Biochemist: The target is a RiboL-PSP-HEPN domain-containing protein from Bacilli, and the binder is a nanobody.

Target sequence: MRYSEFDLMLYNEIRDLSELHEFIKKLNQLKDSQEIGYLTNYLVIRSCGIIEQLTKTLIYCHFNYEVSQNFVSKFLDNKIRIKNSANPSKSMINGLIDTFDDSRKFNELIKKNISTSEINQFYTHIDSLRQLRNSIAHGDKISTTWRDVMGYFDSCIILMFRIKETLVAYY

Starting nanobody: QLQLVESGGGLVQAGGSLRLSCTASGSVTIMGWFRQGPGKEREFVAVIFVYSERTYYVDSVKGRFTISRDNAKNTLYLQMNSLKSEDTAVYYCAADSSSNPRQNYWGKGTRVTVSS

Predicted starting complex, target first:
């Protein structure tokens, strides 16, 4: 299966983040707001890492499917996954897609059967996660709640599924 | 040891409906549906995000299938409407146990056959 690694990674990463979410939810019931803020920062960092790895693994799976030579597989893995920056964004996703989108139609095709406002919200949410991670890395406080962070993550996962389906159907 | 029991598969005419169920024997952190068609590898179908209750479907089933969960019964559902011959597959419930994280558990599968 061309996307077997991606499909399993997706399921496992959603599980891992769900466990963290439940932990934060339990602590929030105990009214320790300082620790909730710290765990919310960690939730942001984990969400960004997950979305980056899923995006890269999806693109890697797409191109590595029919590769029989270990040298080529290693080259693809290095170029797509191992040596790239960790910050997911609309720009990072478009940069990866642009390496193979000869027809220049990906942005049109990913919008099929979805409203423009809904797809734009998914892209806004991935950029929101990136901005939160940058703020945390600079030592800034964030006011975004752990519930909002999970909503951003959900949108990013839905975007990953849409990217996969666009690749399957047209590329 | 987490056990998953699927039910609700069967033979159905194209355009018909089936409802699949999967009951988990213990506490779970996530549940989803995969399927394996004849001569194909297992593929992802749908997920329900436990923490937000948002759902996602592969495009080929969107608008026709509905995933849901009854938390009190620890049961995952897949309502399948407007079935097509391409939906013919063994459908697997997947879950992870809260007590044994990072281990995927799979049901035995329930067969869905869509005849024309």

Where does the nanobody sit?

Structural biologist: On a helical surface that includes target Tyr11, Ile14, Arg15, Asp154 and Phe161. Numbering is sequential along each chain, not by an antibody scheme. All structures and effects here are computed predictions rather than measurements, and real binding may differ.

Biochemist: What does Y51G do, in the binder's CDR2 loop?

Structural biologist: It is predicted to strengthen binding greatly. Tyr51 lies against target Ile14, Ser18, Met150, Phe153 and Asp154 and hydrogen-bonds to Asp154, whereas Gly51 only grazes Glu22. The nanobody shifts, giving up some other CDR2 contacts while its framework Phe34 reaches target Asp7 and its Phe44 meets target Leu10 and Tyr11. Removing the ring may permit a better overall fit. This design becomes the parent for further substitutions.

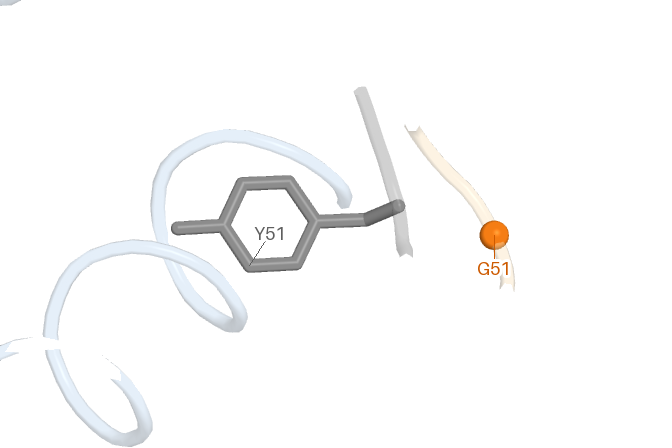
Y51G with the old binder laid onto the new pose; close-ups show old side chains in gray, new ones in orange and target residues in blue, though none is near enough here. In every panel, a dashed line is a polar contact in that particular model; the text follows the consensus of the predictions, so the two can differ.

Biochemist: What about R102S with N104Q, in CDR3?

Structural biologist: Together they are predicted to weaken binding sharply. Binder Arg102 forms salt bridges with target Asp16 and Glu19, and binder Asn104 hydrogen-bonds to target Asn12. Serine removes the charge and glutamine lengthens the amide's reach, but the design cannot be placed reliably, and the pair doesn't separate their effects.

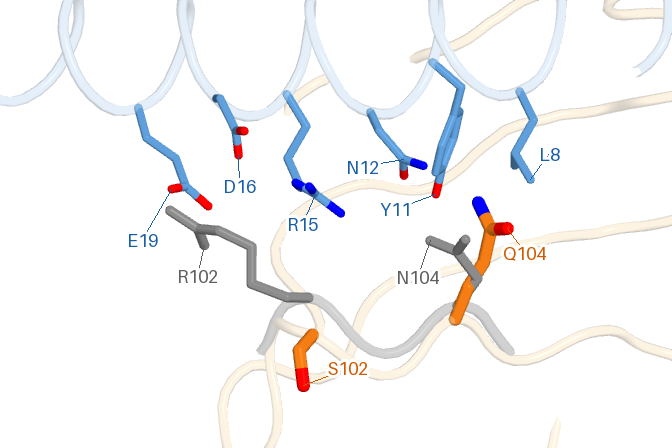
R102S and N104Q laid onto the parent's pose, near target Asn12, Arg15, Asp16 and Glu19.

Biochemist: And I30V, in CDR1?

Structural biologist: Predicted binding is much weaker. Valine touches target Tyr11 and Arg15 just as isoleucine does, and binder Asp96 gains contact with that arginine. Being one carbon smaller might loosen the fit, but the contacts don't explain the loss.

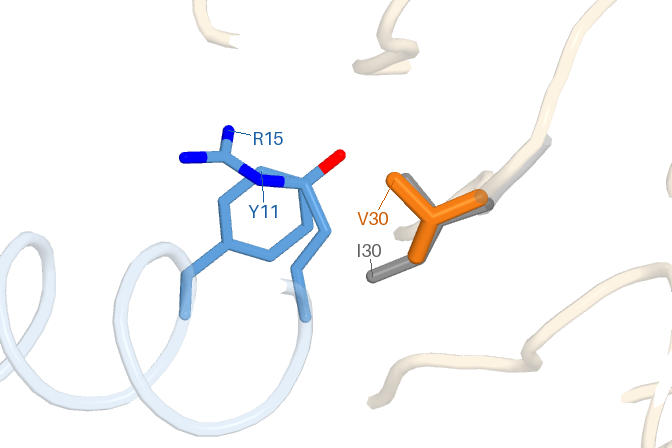
I30V beside target Tyr11 and Arg15.

Biochemist: What happens with R102S alone?

Structural biologist: It is predicted to weaken binding severely, leaving no dependable pose. Although binder Arg102 rests against the like-charged target Arg15, its salt bridges to Asp16 and Glu19 probably outweigh that repulsion. A short, neutral serine cannot replace them.

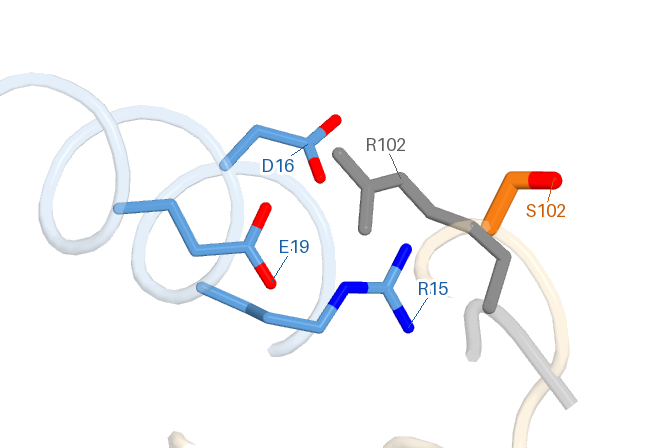
R102S with target Arg15, Asp16 and Glu19.

Biochemist: How does V47K fare, at the edge of CDR2?

Structural biologist: Binding is expected to weaken greatly. Val47 sits against the ring of target Tyr11, and the lysine design has no trustworthy placement. A long, charged side chain is probably hard to accommodate where a compact hydrophobic one fits.

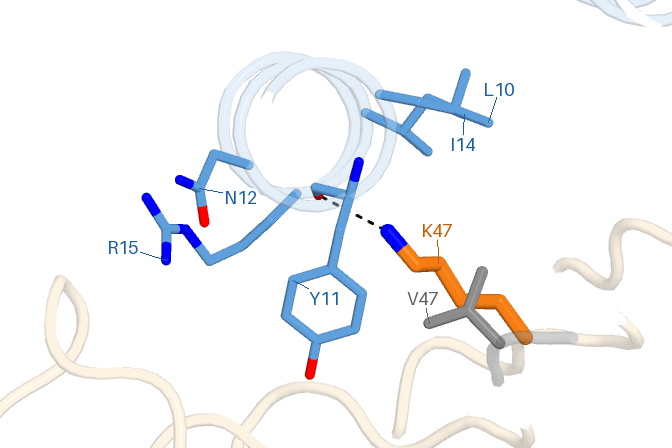
V47K with target Leu10, Tyr11 and Ile14.

Biochemist: And T29K, in CDR1?

Structural biologist: That is predicted to weaken binding. Lysine, like threonine, only brushes target Glu19, so its charge earns no salt bridge. Elsewhere, binder Ser52 gains a backbone hydrogen bond with target Glu22, while binder Phe34 leaves target Asp7. These and other mixed changes offer no clear cause.

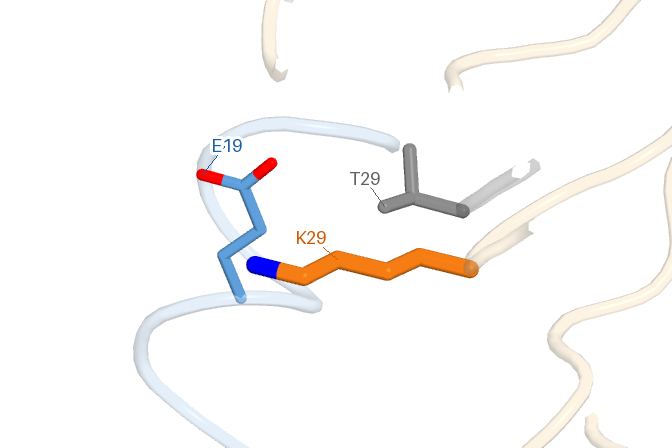
T29K near target Glu19.

Biochemist: What about T29F together with P101K in CDR3?

Structural biologist: The pair is predicted to strengthen binding. Phe29 lies against target Arg15 and Glu19, covering surface that threonine hardly reaches, while neither proline nor lysine at 101 makes a lasting contact here. Binder Asp96 also gains a hydrogen bond to target Tyr11. The ring is a plausible contributor, but neither substitution is isolated. Both join Y51G in the parent.

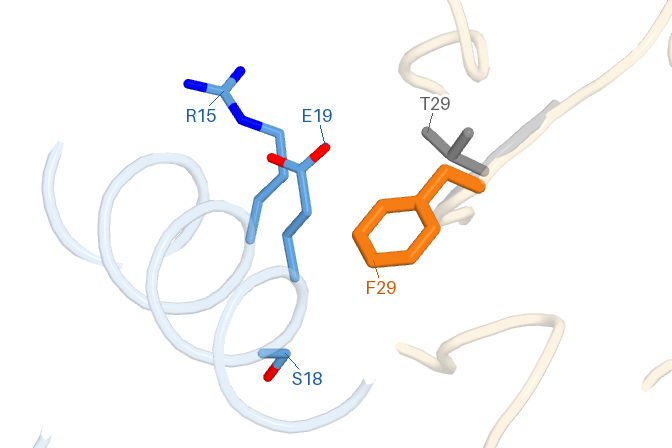
T29F with target Arg15, Ser18 and Glu19.

Biochemist: What does I30L do next door?

Structural biologist: A large weakening of binding is predicted. Leucine keeps the contacts with target Tyr11 and Arg15, but binder Asp96 loses its hydrogen bond to that tyrosine. Moving the side chain's branch point may disturb the packing around the ring, even at the same size.

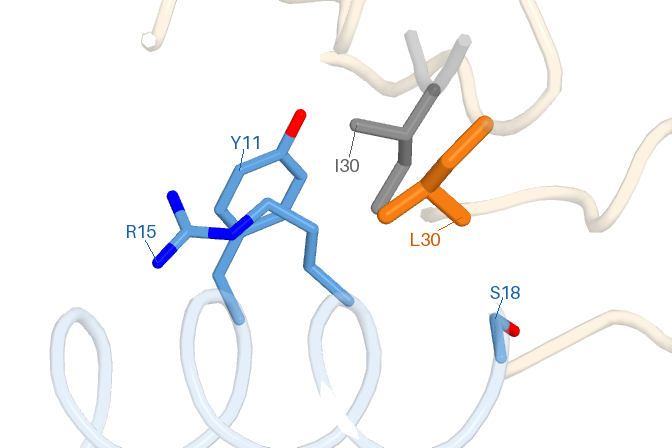
I30L with target Tyr11, Arg15 and Ser18.

Biochemist: And I30Q combined with R54G in CDR2?

Structural biologist: This design is predicted to bind far more weakly. Gln30 keeps isoleucine's neighbours and adds hydrogen bonds to the target backbone at Tyr11 and Arg15. However, glycine removes the salt bridge from binder Arg54 to target Asp154, and binder Phe44 loses target Tyr11. Either the lost charge pair or the cost of burying an amide could be responsible.

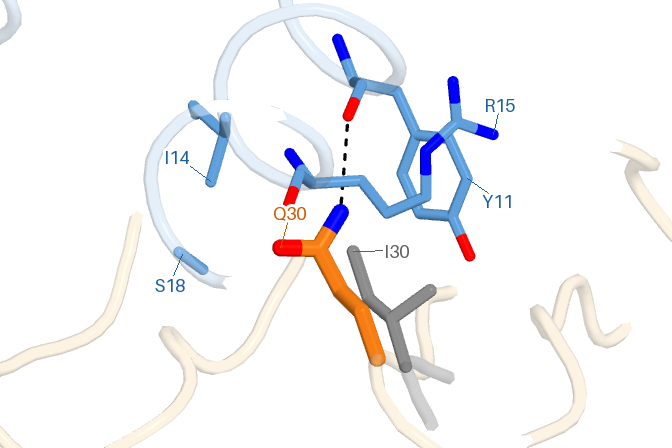
I30Q among target Tyr11, Ile14, Arg15 and Ser18.

Biochemist: How about N104H, in CDR3?

Structural biologist: It is predicted to weaken binding substantially. Asparagine's hydrogen bond to target Asn12 gives way to histidine resting on target Tyr11. Binder Ala94 loses that tyrosine, and binder Phe34 loses target Asp7. The bulkier ring may crowd its neighbours while sacrificing a well-matched polar contact.

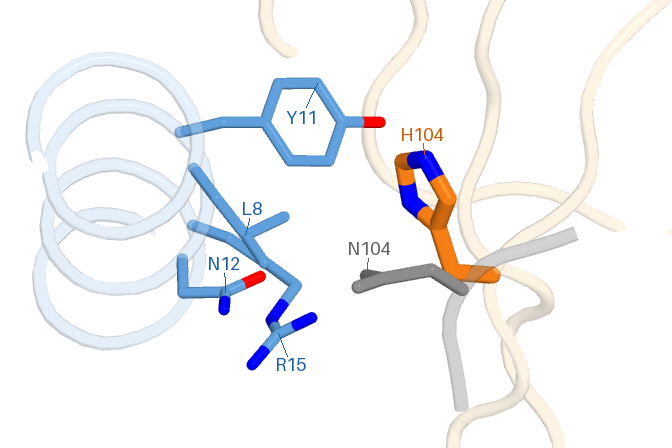
N104H with target Leu8, Tyr11, Asn12 and Arg15.

Biochemist: And D96V, in the same loop?

Structural biologist: Expected binding weakens drastically. Asp96 hydrogen-bonds to target Tyr11 and forms a salt bridge with target Arg15. Valine's side chain can do neither, which probably explains the result, though there is no reliable pose to inspect.

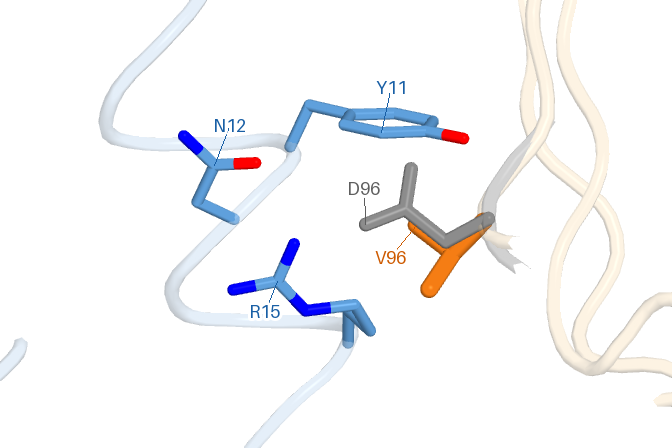
D96V laid onto the parent's pose, with target Tyr11, Asn12 and Arg15.

Biochemist: What about its neighbour, A95G?

Structural biologist: The prediction is much weaker binding. Alanine scarcely reaches target Tyr11, and glycine gains a backbone hydrogen bond to it. Yet binder Phe49 loses target Arg15, and binder Ser52 loses its hydrogen bond to target Glu22. Glycine might make the base of CDR3 too flexible, but the local contacts don't account for the drop.

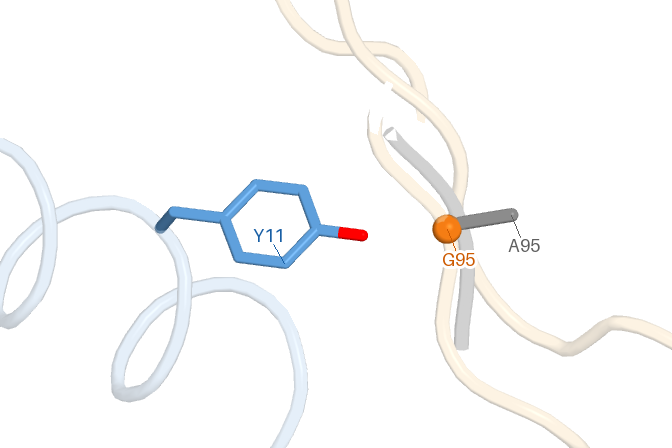
A95G beside target Tyr11.

Biochemist: What does R54K do in CDR2?

Structural biologist: It is predicted to weaken binding greatly. Arg54 pairs with target Asp154, and although lysine keeps the charge, the design finds no convincing placement. Arginine's reach and its broad, hydrogen-bonding guanidinium group may both matter.

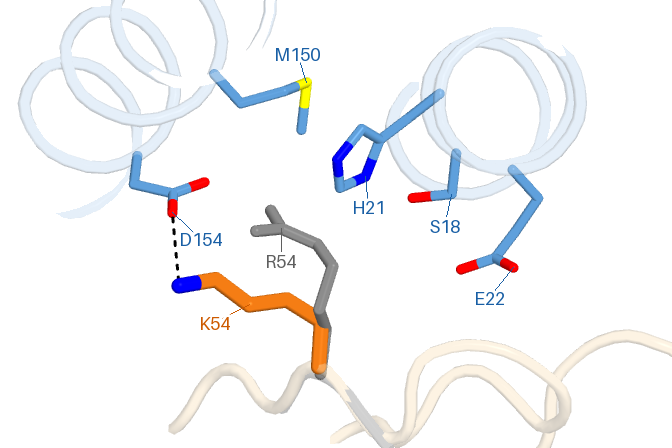
R54K with target His21, Glu22, Met150 and Asp154.

Biochemist: How does I30V behave in the present parent?

Structural biologist: Here too it is predicted to weaken binding, though less steeply than before. Valine retains target Tyr11 and Arg15, while binder Asp59 comes near the like-charged target Glu165. That repulsion may contribute, but a loss in both backgrounds suggests that isoleucine fills this spot better.

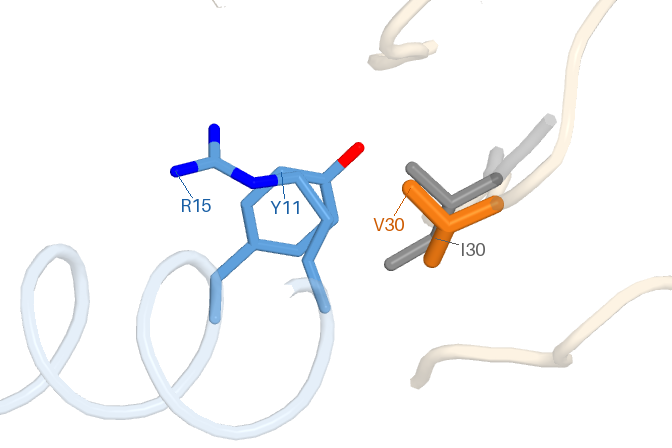
I30V with target Tyr11 and Arg15.

Biochemist: And F49T, in CDR2?

Structural biologist: This substitution is predicted to strengthen binding. Phenylalanine contacts target Ile14, Arg15 and Ser18, and threonine keeps only Ser18. In exchange, binder Ile30 and Val47 both reach target Ile14, and binder Ser52 gains a backbone hydrogen bond with target Glu22. The smaller residue seems to let its neighbours settle closer. F49T is carried into the parent.

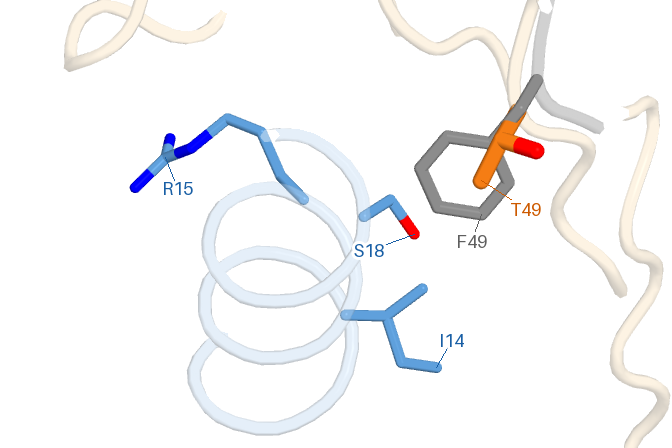
F49T with target Ile14, Arg15 and Ser18.

Biochemist: What about T49I with R102K?

Structural biologist: Predicted binding is essentially unchanged. Ile49 touches target Ser18 as threonine does, and Lys102 preserves the salt bridge to target Asp16, although some contacts elsewhere go, including binder Ile30 with target Ile14. Both substitutions look tolerable, but opposing effects could be cancelling. The parent keeps Thr49 and Arg102.

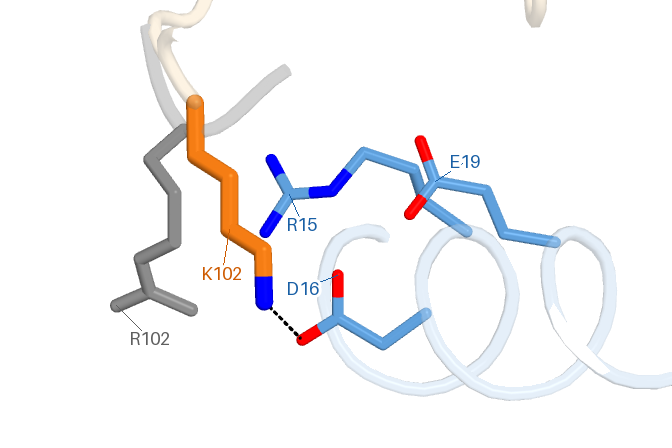
R102K with target Arg15, Asp16 and Glu19.

Biochemist: Which design comes out best overall?

Structural biologist: The one carrying Y51G, T29F, P101K and F49T. It is predicted to bind far more strongly than the starting nanobody, with a confidently modelled interface in which binder Lys101 now forms a salt bridge to target Glu19.

Final nanobody: QLQLVESGGGLVQAGGSLRLSCTASGSVFIMGWFRQGPGKEREFVAVITVGSERTYYVDSVKGRFTISRDNAKNTLYLQMNSLKSEDTAVYYCAADSSSNKRQNYWGKGTRVTVSS

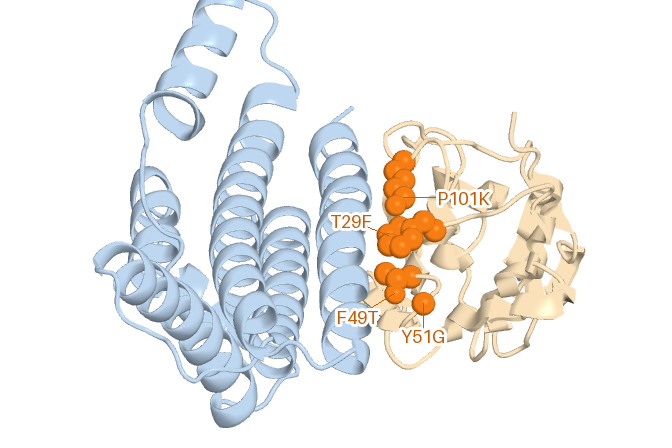
The final complex, with the target in pale blue, the binder in pale orange and side chains that differ from the start as orange spheres.

Biochemist: So what does this target want from a binder?

Structural biologist: The predictions favor close hydrophobic packing around target Tyr11 and Ile14, supplied by binder Ile30 and Val47, with framework Phe34 and Phe44 also on the tyrosine. Around that core they favor matched polar partners: binder Asp96 for target Tyr11 and Arg15, binder Asn104 for target Asn12, binder Arg54 for target Asp154, and a positive charge at binder 102 for target Asp16. Binder Phe29 and Lys101, favored as a pair, both meet target Glu19.

They also favor less bulk in CDR2, with glycine at 51 and a smaller residue than phenylalanine at 49, even though the original rings make more contacts themselves. They argue against lysine at binder 29 or 47, glycine at 95, and removing the charged partners. Even conservative substitutions deserve caution, since valine or leucine at 30 and lysine at 54 are all predicted to weaken binding.